User: The target is a CENP-V/GFA domain-containing protein from Ectocarpus: MAETKRTLTCWCGDVEMELVGAPLASLHCHCVICQKWSGAPFQWLVLYKADKTSVVKGKDNITITRTSEDMERGRCKTCTSHLYNNRGGHIFAIPGVVIKGIRSEDRTIAEGFAPSAEIFYATRVQDTNRGLPTFDTVPTL
The starting minibinder is: LRAETNRRVRERYPDLWEEYEEYLAMPDPPYEDGLSELAVEMLIVYVEIWKEVKREMAERAAQ

Folding the sequences together gives this model.
């Protein structure tokens, strides 16, 4: 059987990507970069292996900002919607809200996409109180 | 909850645990901006076992 595919688009529709199969992880990131990048108190990010992602429309319409040596953050050149964070060409972090079909009538997040951890929680704007494991930066022992 | 989760991760994934301890001990950890592939691996395992422990604690409380 073929793996499921989901699509995502920026707000204006100039860029489309495909996501194949189940994500590796889903989380809330409270780091300052994510906060300033999105203008939100945290970002819901869904992680995929890079080879499970592809740009299918508007490949040349993506602006790249390098926020660290191996982290590139992509936005639509036209509408500036945040599309992905690319960790060294290996891990893509996708804002969960831009994925098609993520909303449901019962207001629950689709199976496999619900956040399961809070990372970089040390810089949170407020407590989330979701009962998820929290990590001040990366998973710590 | 955290202590028991840690114990089970170490018991069941000793090679990953050892590699991750070395990662965390690096003098200039390279993870200020998101998660490395290794940290994603640990997160996946940790969350799975966290849920298991939490479920077991809830079951004991209900008896």
């Amino acid at each position: 059987m073929a793996e499921t595919k989901r699509t995502l688009t920026c707000w204006c529709g100039d860029v489309e990507m495909e996501l194949v199969g189940a994500p590796l992880a889903s989380l809330h990131c409270h780091c300052v970069i994510c906060q300033k990048w999105s203008g939100a108190p945290f970002q819901w990010l869904v992680l995929y292996k890079a080879d499970k992602t592809s740009v299918v429309k508007g490949k040349d319409n993506i602006t790249i900002t390098r926020t660290s040596e191996d982290m590139e953050r992509g936005r639509c050149k036209t509408c500036t919607s945040h599309l992905y964070n690319n960790r060294g060409g290996h891990i893509f972090a996708i804002p969960g809200v831009v994925i098609k079909g993520i909303r449901s009538e019962d207001r629950t997040i689709a199976e496999g996409f619900a956040p399961s951890a809070e990372i970089f929680y040390a810089t949170r704007v407020q407590d989330t109180n979701r009962g998820l494991p929290t990590f001040d930066t990366v998973p710590t022992l | 909850l955290r202590a028991e989760t840690n114990r089970r991760v170490r018991e069941r994934y000793p090679d990953l645990w050892e590699e991750y301890e070395e990662y965390l001990a690096m003098p200039d950890p390279p993870y200020e901006d998101g998660l490395s592939e290794l940290a994603v691996e640990m997160l996946i395992v940790y969350v799975e076992i966290w849920k298991e422990v939490k479920r077991e604690m809830a079951e004991r409380a209900a008896q």
How does it sit?

Expert: Its first two helices meet the target's tail, from Thr134 to Leu141. A loop reaches target Ser68, Arg73 and Arg87, and the third helix lies along a mostly nonpolar surface. All structures and outcomes here are computed from modelled complexes, not measured.

User: Tighter or looser binding with tyrosine in place of binder Trp17 and proline in place of Asp28?

Expert: Tighter, by prediction, so this mutant becomes the current lead. Either ring at position 17 meets target Leu141, and neither residue at 28 makes steady contact. Proline may stiffen the loop, but neither replacement is tested alone.

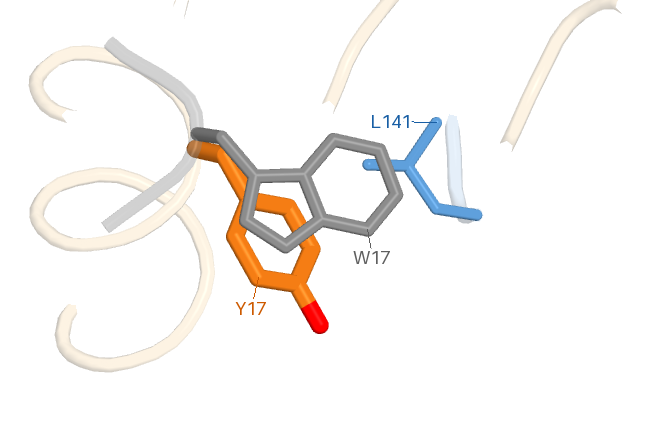
Tyrosine (orange) in place of binder Trp17 (gray), beside target Leu141 (blue). Only one of the repeated predictions is pictured each time, with dashes for its possible hydrogen bonds; the discussion ignores those that don't recur across predictions.

User: Summarise the effect of asparagine in place of binder Asp33 and lysine in place of Leu35.

Expert: Greatly reduced predicted binding. Position 33 loses its hydrogen bonds to target Ser68 and Arg87 and its salt bridge to the latter, while position 35 leaves target Ile119 and Val138. Removing an acid and charging a nonpolar contact could both hurt.

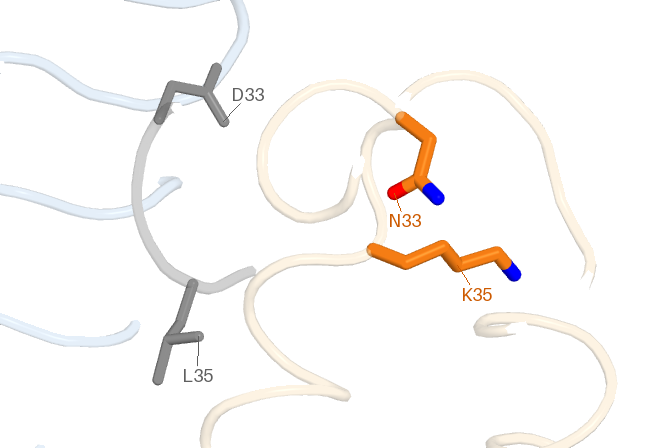
Asparagine in place of binder Asp33 and lysine in place of Leu35, with the old binder laid onto the new pose.

User: What happens with glutamine in place of binder Val47 and isoleucine in place of Trp50?

Expert: Binding is predicted to deteriorate sharply. In the third helix, valine meets target Ser116 and tryptophan covers target Gly131, Leu132 and Pro133. Losing that broad ring may matter, but the mutant cannot be placed reliably.

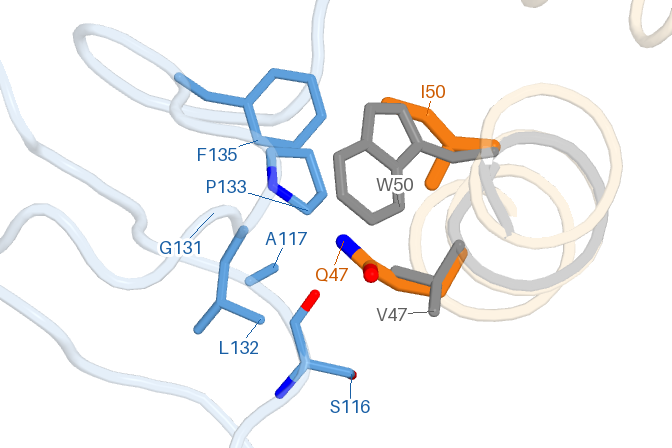
Glutamine in place of binder Val47 and isoleucine in place of Trp50, laid onto the earlier pose near target Ser116 and Pro133.

User: With leucine in place of Glu32 and phenylalanine in place of Ala39, does the binder hold on differently?

Expert: Yes, it is predicted to lose much of its hold, with no dependable arrangement. Both original residues only graze the target, alanine at Pro139. A bulky ring may not fit there.

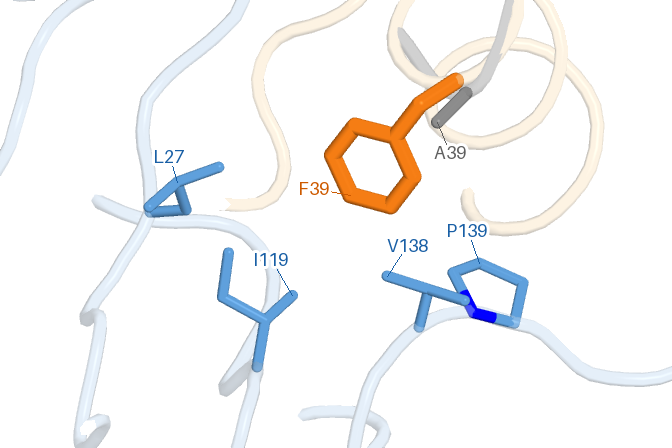
Phenylalanine in place of binder Ala39, near target Val138 and Pro139.

User: Would phenylalanine in place of Asp33 improve the current lead?

Expert: No, a predicted setback. The ring rests against target Cys31 and Ile33 but gives up aspartate's bonds to target Ser68 and Arg87. Nonpolar contact seems a poor substitute for those polar partnerships.

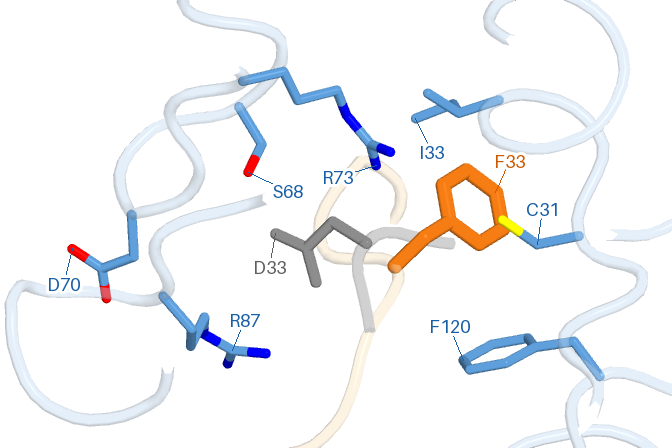
Phenylalanine in place of binder Asp33, near target Cys31, Ile33 and Arg87.

User: Tighter or looser with tryptophan in place of binder Tyr20 and lysine in place of Leu24?

Expert: Far looser, by prediction, with no trustworthy placement. In the second helix, tyrosine hydrogen-bonds to the backbone of target Pro139, while leucine brushes the tail. Tryptophan lacks the hydroxyl, a possible cause, though lysine may contribute.

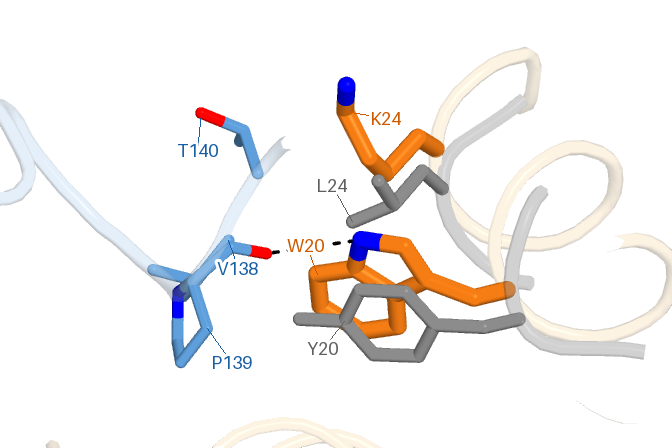
Tryptophan in place of binder Tyr20 and lysine in place of Leu24, near target Pro139.

User: Summarise the effect of glutamate in place of binder Tyr31 and methionine in place of Leu35.

Expert: Essentially unaltered predicted binding, so neither is kept. Position 31 loses target Thr137. Methionine, still nonpolar, keeps target Ile119, and binder Ala39 takes over the contact with target Val138, perhaps compensating.

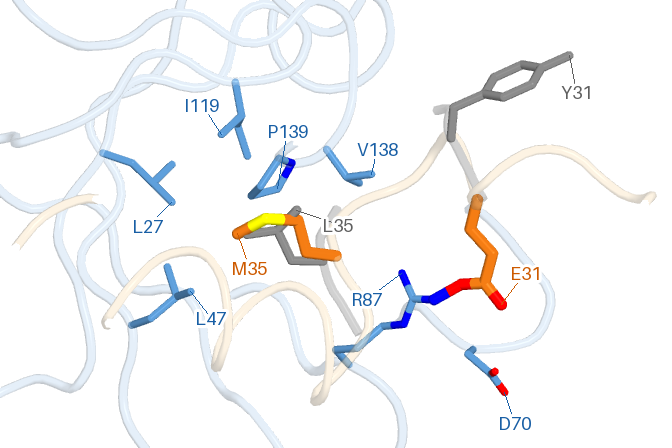
Glutamate in place of binder Tyr31 and methionine in place of Leu35, near target Arg87 and Ile119.

User: What happens with serine in place of binder Tyr31?

Expert: Predicted binding improves, making this the current lead. Serine gives up target Thr137 and hardly touches anything, but binder Pro30 gains target Val138 and binder Gly34 hydrogen-bonds to target Arg87. A small residue may let the loop settle.

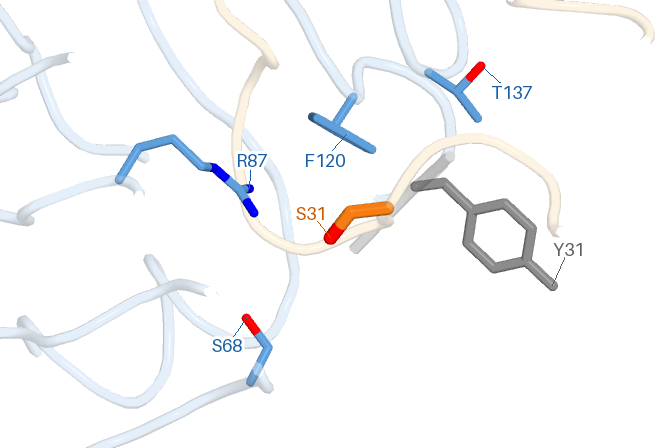
Serine in place of binder Tyr31, near target Arg87 and Thr137.

User: With phenylalanine in place of Leu43 and histidine in place of Ile44, does the binder hold on differently?

Expert: Yes, its predicted hold is much weaker. Phenylalanine keeps target Pro139 and adds target Ala25 and Ala117, while histidine adds a hydrogen bond to target Leu24. These gains don't explain the result, although binder Arg2 loses its bond to target Thr134.

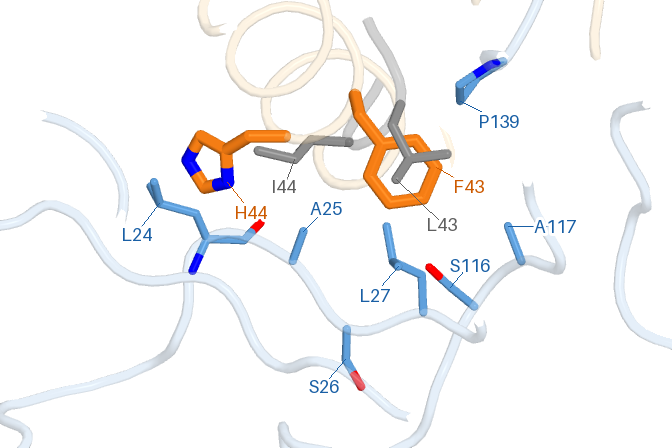
Phenylalanine in place of binder Leu43 and histidine in place of Ile44, near target Leu24 and Pro139.

User: Would methionine in place of Glu32 and phenylalanine in place of Tyr46 improve the current lead?

Expert: Yes, a predicted improvement, and both carry forward. Where glutamate skims the surface, methionine nestles among target Cys29, Cys31, Cys34, Leu45, Met71 and Phe120. Position 46 keeps target Phe135 and trades target Leu141 for Pro133. Filling a nonpolar pocket plausibly helps, but the two effects aren't separated.

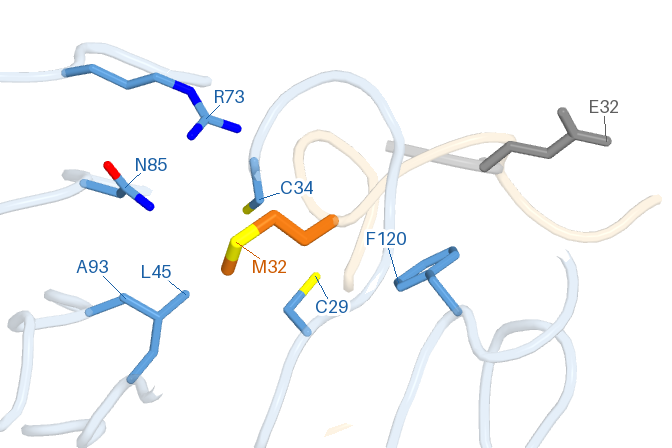
Methionine in place of binder Glu32 near target Cys29, Leu45 and Phe120, with the old binder overlaid.

User: Tighter or looser with isoleucine in place of binder Pro29?

Expert: Much looser, as modelled. Proline lies against target Phe120 and Val138, whereas isoleucine only grazes the former. Binder Met32 also loses target Cys31 and Met71, suggesting that proline's rigidity shapes the loop.

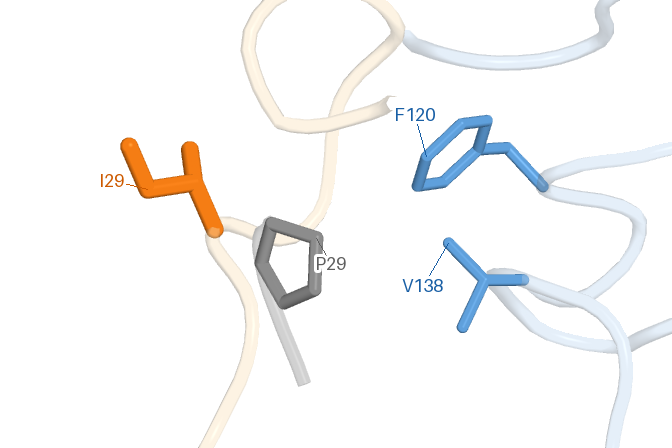
Isoleucine in place of binder Pro29, near target Phe120 and Val138.

User: Summarise the effect of glutamate in place of both binder Pro29 and Ser31.

Expert: Reduced predicted binding. Position 29 loses target Phe120 and Val138, and position 31 shifts from target Cys31 and Ile33 to Ser68. Charges probably suit those nonpolar patches poorly.

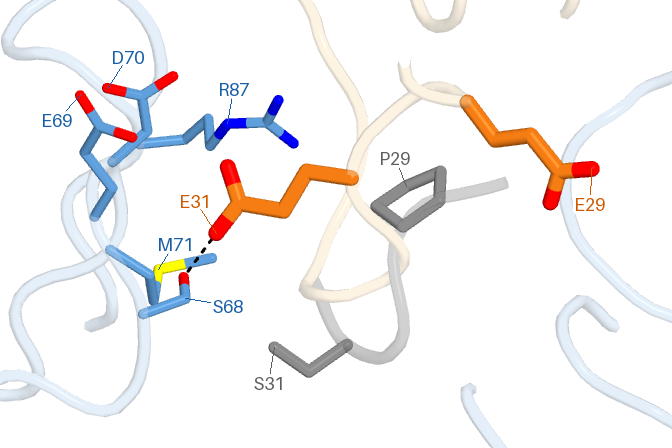
Glutamate in place of binder Pro29 and Ser31 near target Ser68, with the old binder overlaid.

User: What happens with leucine in place of binder Ala39 and valine in place of Leu43?

Expert: Predicted binding deteriorates greatly. Position 39 still meets target Val138, while position 43 keeps target Pro139 but loses Phe135. Crowding at 39 or valine's shorter reach might contribute, though the modest contact changes hardly explain so large a drop.

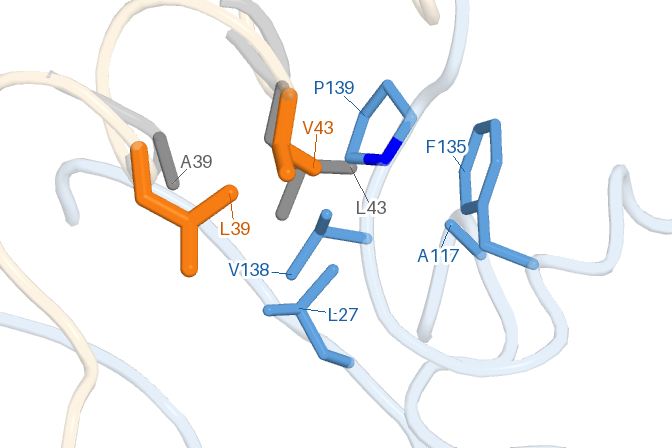
Leucine in place of binder Ala39 and valine in place of Leu43, near target Phe135 and Val138.

User: With valine in place of Ile44 and histidine in place of Phe46, does the binder hold on differently?

Expert: Not really, by prediction, so the current lead stays. Valine slips back from target Leu24, and histidine keeps target Phe135 but loses Pro133. New contacts from binder Met42 and Leu43 may compensate.

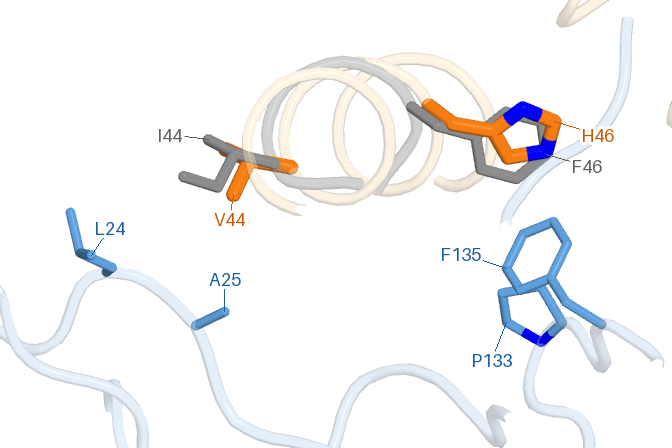
Valine in place of binder Ile44 and histidine in place of Phe46, near target Leu24 and Phe135.

User: Would arginine in place of Ser31 improve the current lead?

Expert: No, a setback in predicted binding. Serine touches target Cys31 and Ile33, while arginine finds no steady partner, and binder Pro29 loses target Phe120. Again, a small side chain seems to suit this position.

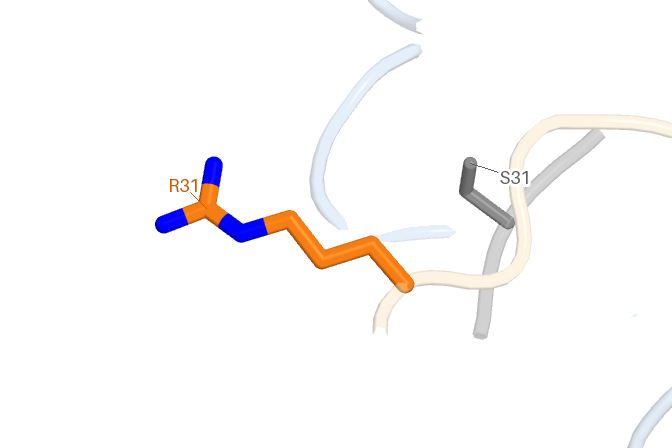
Arginine in place of binder Ser31, with the old binder laid onto the new pose.

User: Tighter or looser with leucine in place of binder Tyr20?

Expert: Far looser, by prediction. Leucine loses the hydrogen bond to target Pro139 and the packing against target Pro139 and Leu141. This position apparently needs tyrosine's reach, its hydroxyl, or both.

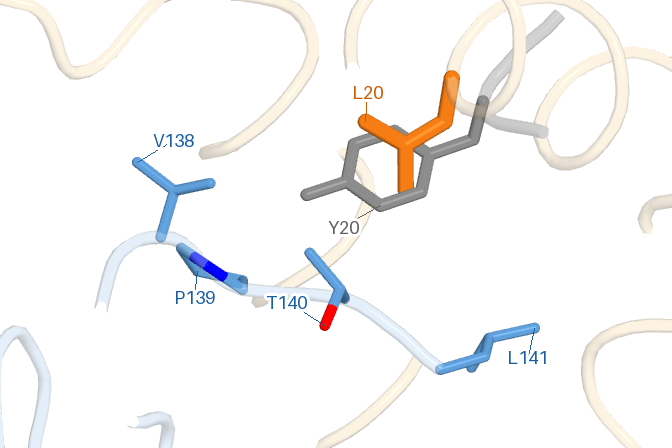
Leucine in place of binder Tyr20, near target Pro139 and Leu141.

User: Summarise the effect of tyrosine in place of binder Arg2 and proline in place of Phe46.

Expert: Sharply reduced predicted binding, with no credible complex. Arginine hydrogen-bonds to the backbone of target Thr134, and both original residues touch target Phe135. Proline may disrupt the third helix, but either replacement could be responsible.

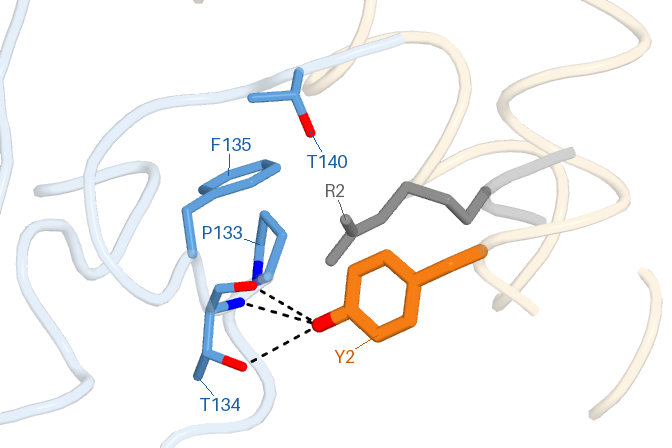
Tyrosine in place of binder Arg2, near target Thr134 and Phe135.

User: What happens with asparagine in place of binder Asp33 and isoleucine in place of Phe46?

Expert: Predicted binding falls steeply. Asparagine loses the hydrogen bonds to target Thr67, Ser68 and Arg87 and the salt bridge to target Arg73. Isoleucine keeps target Phe135 but trades Pro133 for Leu141. The missing charge is a likely cause, though it isn't isolated.

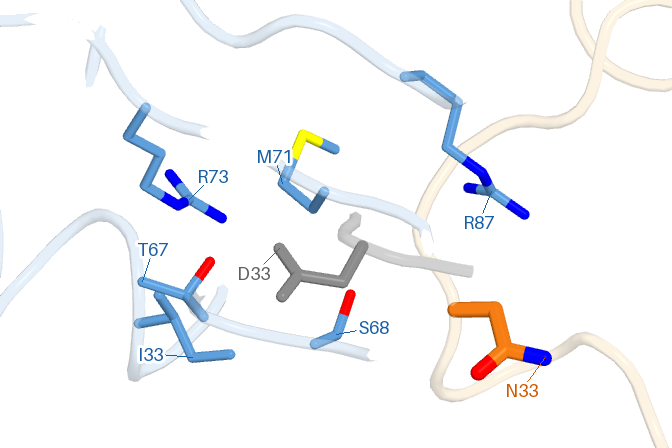
Asparagine in place of binder Asp33, near target Thr67, Ser68 and Arg73.

User: Which design comes out best overall?

Expert: The one carrying Tyr17, Pro28, Ser31, Met32 and Phe46. It is predicted to bind far better than the start, with a confidently modelled interface: LRAETNRRVRERYPDLYEEYEEYLAMPPPPSMDGLSELAVEMLIVFVEIWKEVKREMAERAAQ

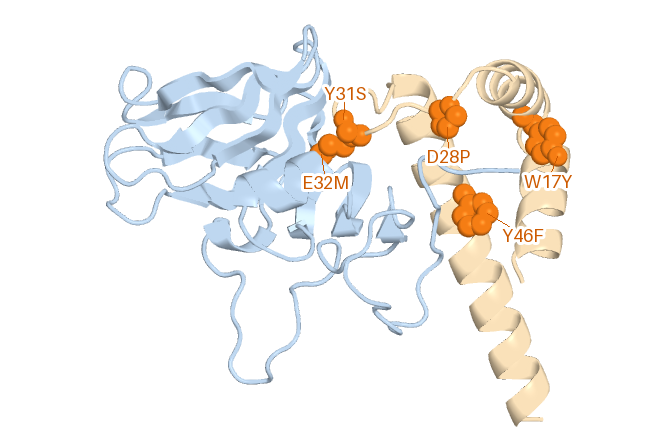
The final complex, with the target pale blue, the binder pale orange and the changed side chains as orange spheres.

User: What does this target want from a binder?

Expert: In the binder's loop, the predictions favor proline at 29 against target Phe120, a small serine at 31, and aspartate at 33 for target Thr67, Ser68 and Arg73. Along the target's tail, they favor binder Tyr20 bonding to target Pro139. Each preference rests on a single replacement.

Paired replacements give less certain support for methionine at 32 in the target's cysteine-rich pocket, a nonpolar residue at 35, a ring at 46 beside target Phe135, and keeping binder Arg2, Ala39, Leu43 and Trp50. The predictions argue against removing the acid at 33 or putting long, charged side chains at 29 or 31, and more tentatively against bulk at 39 or proline within the third helix.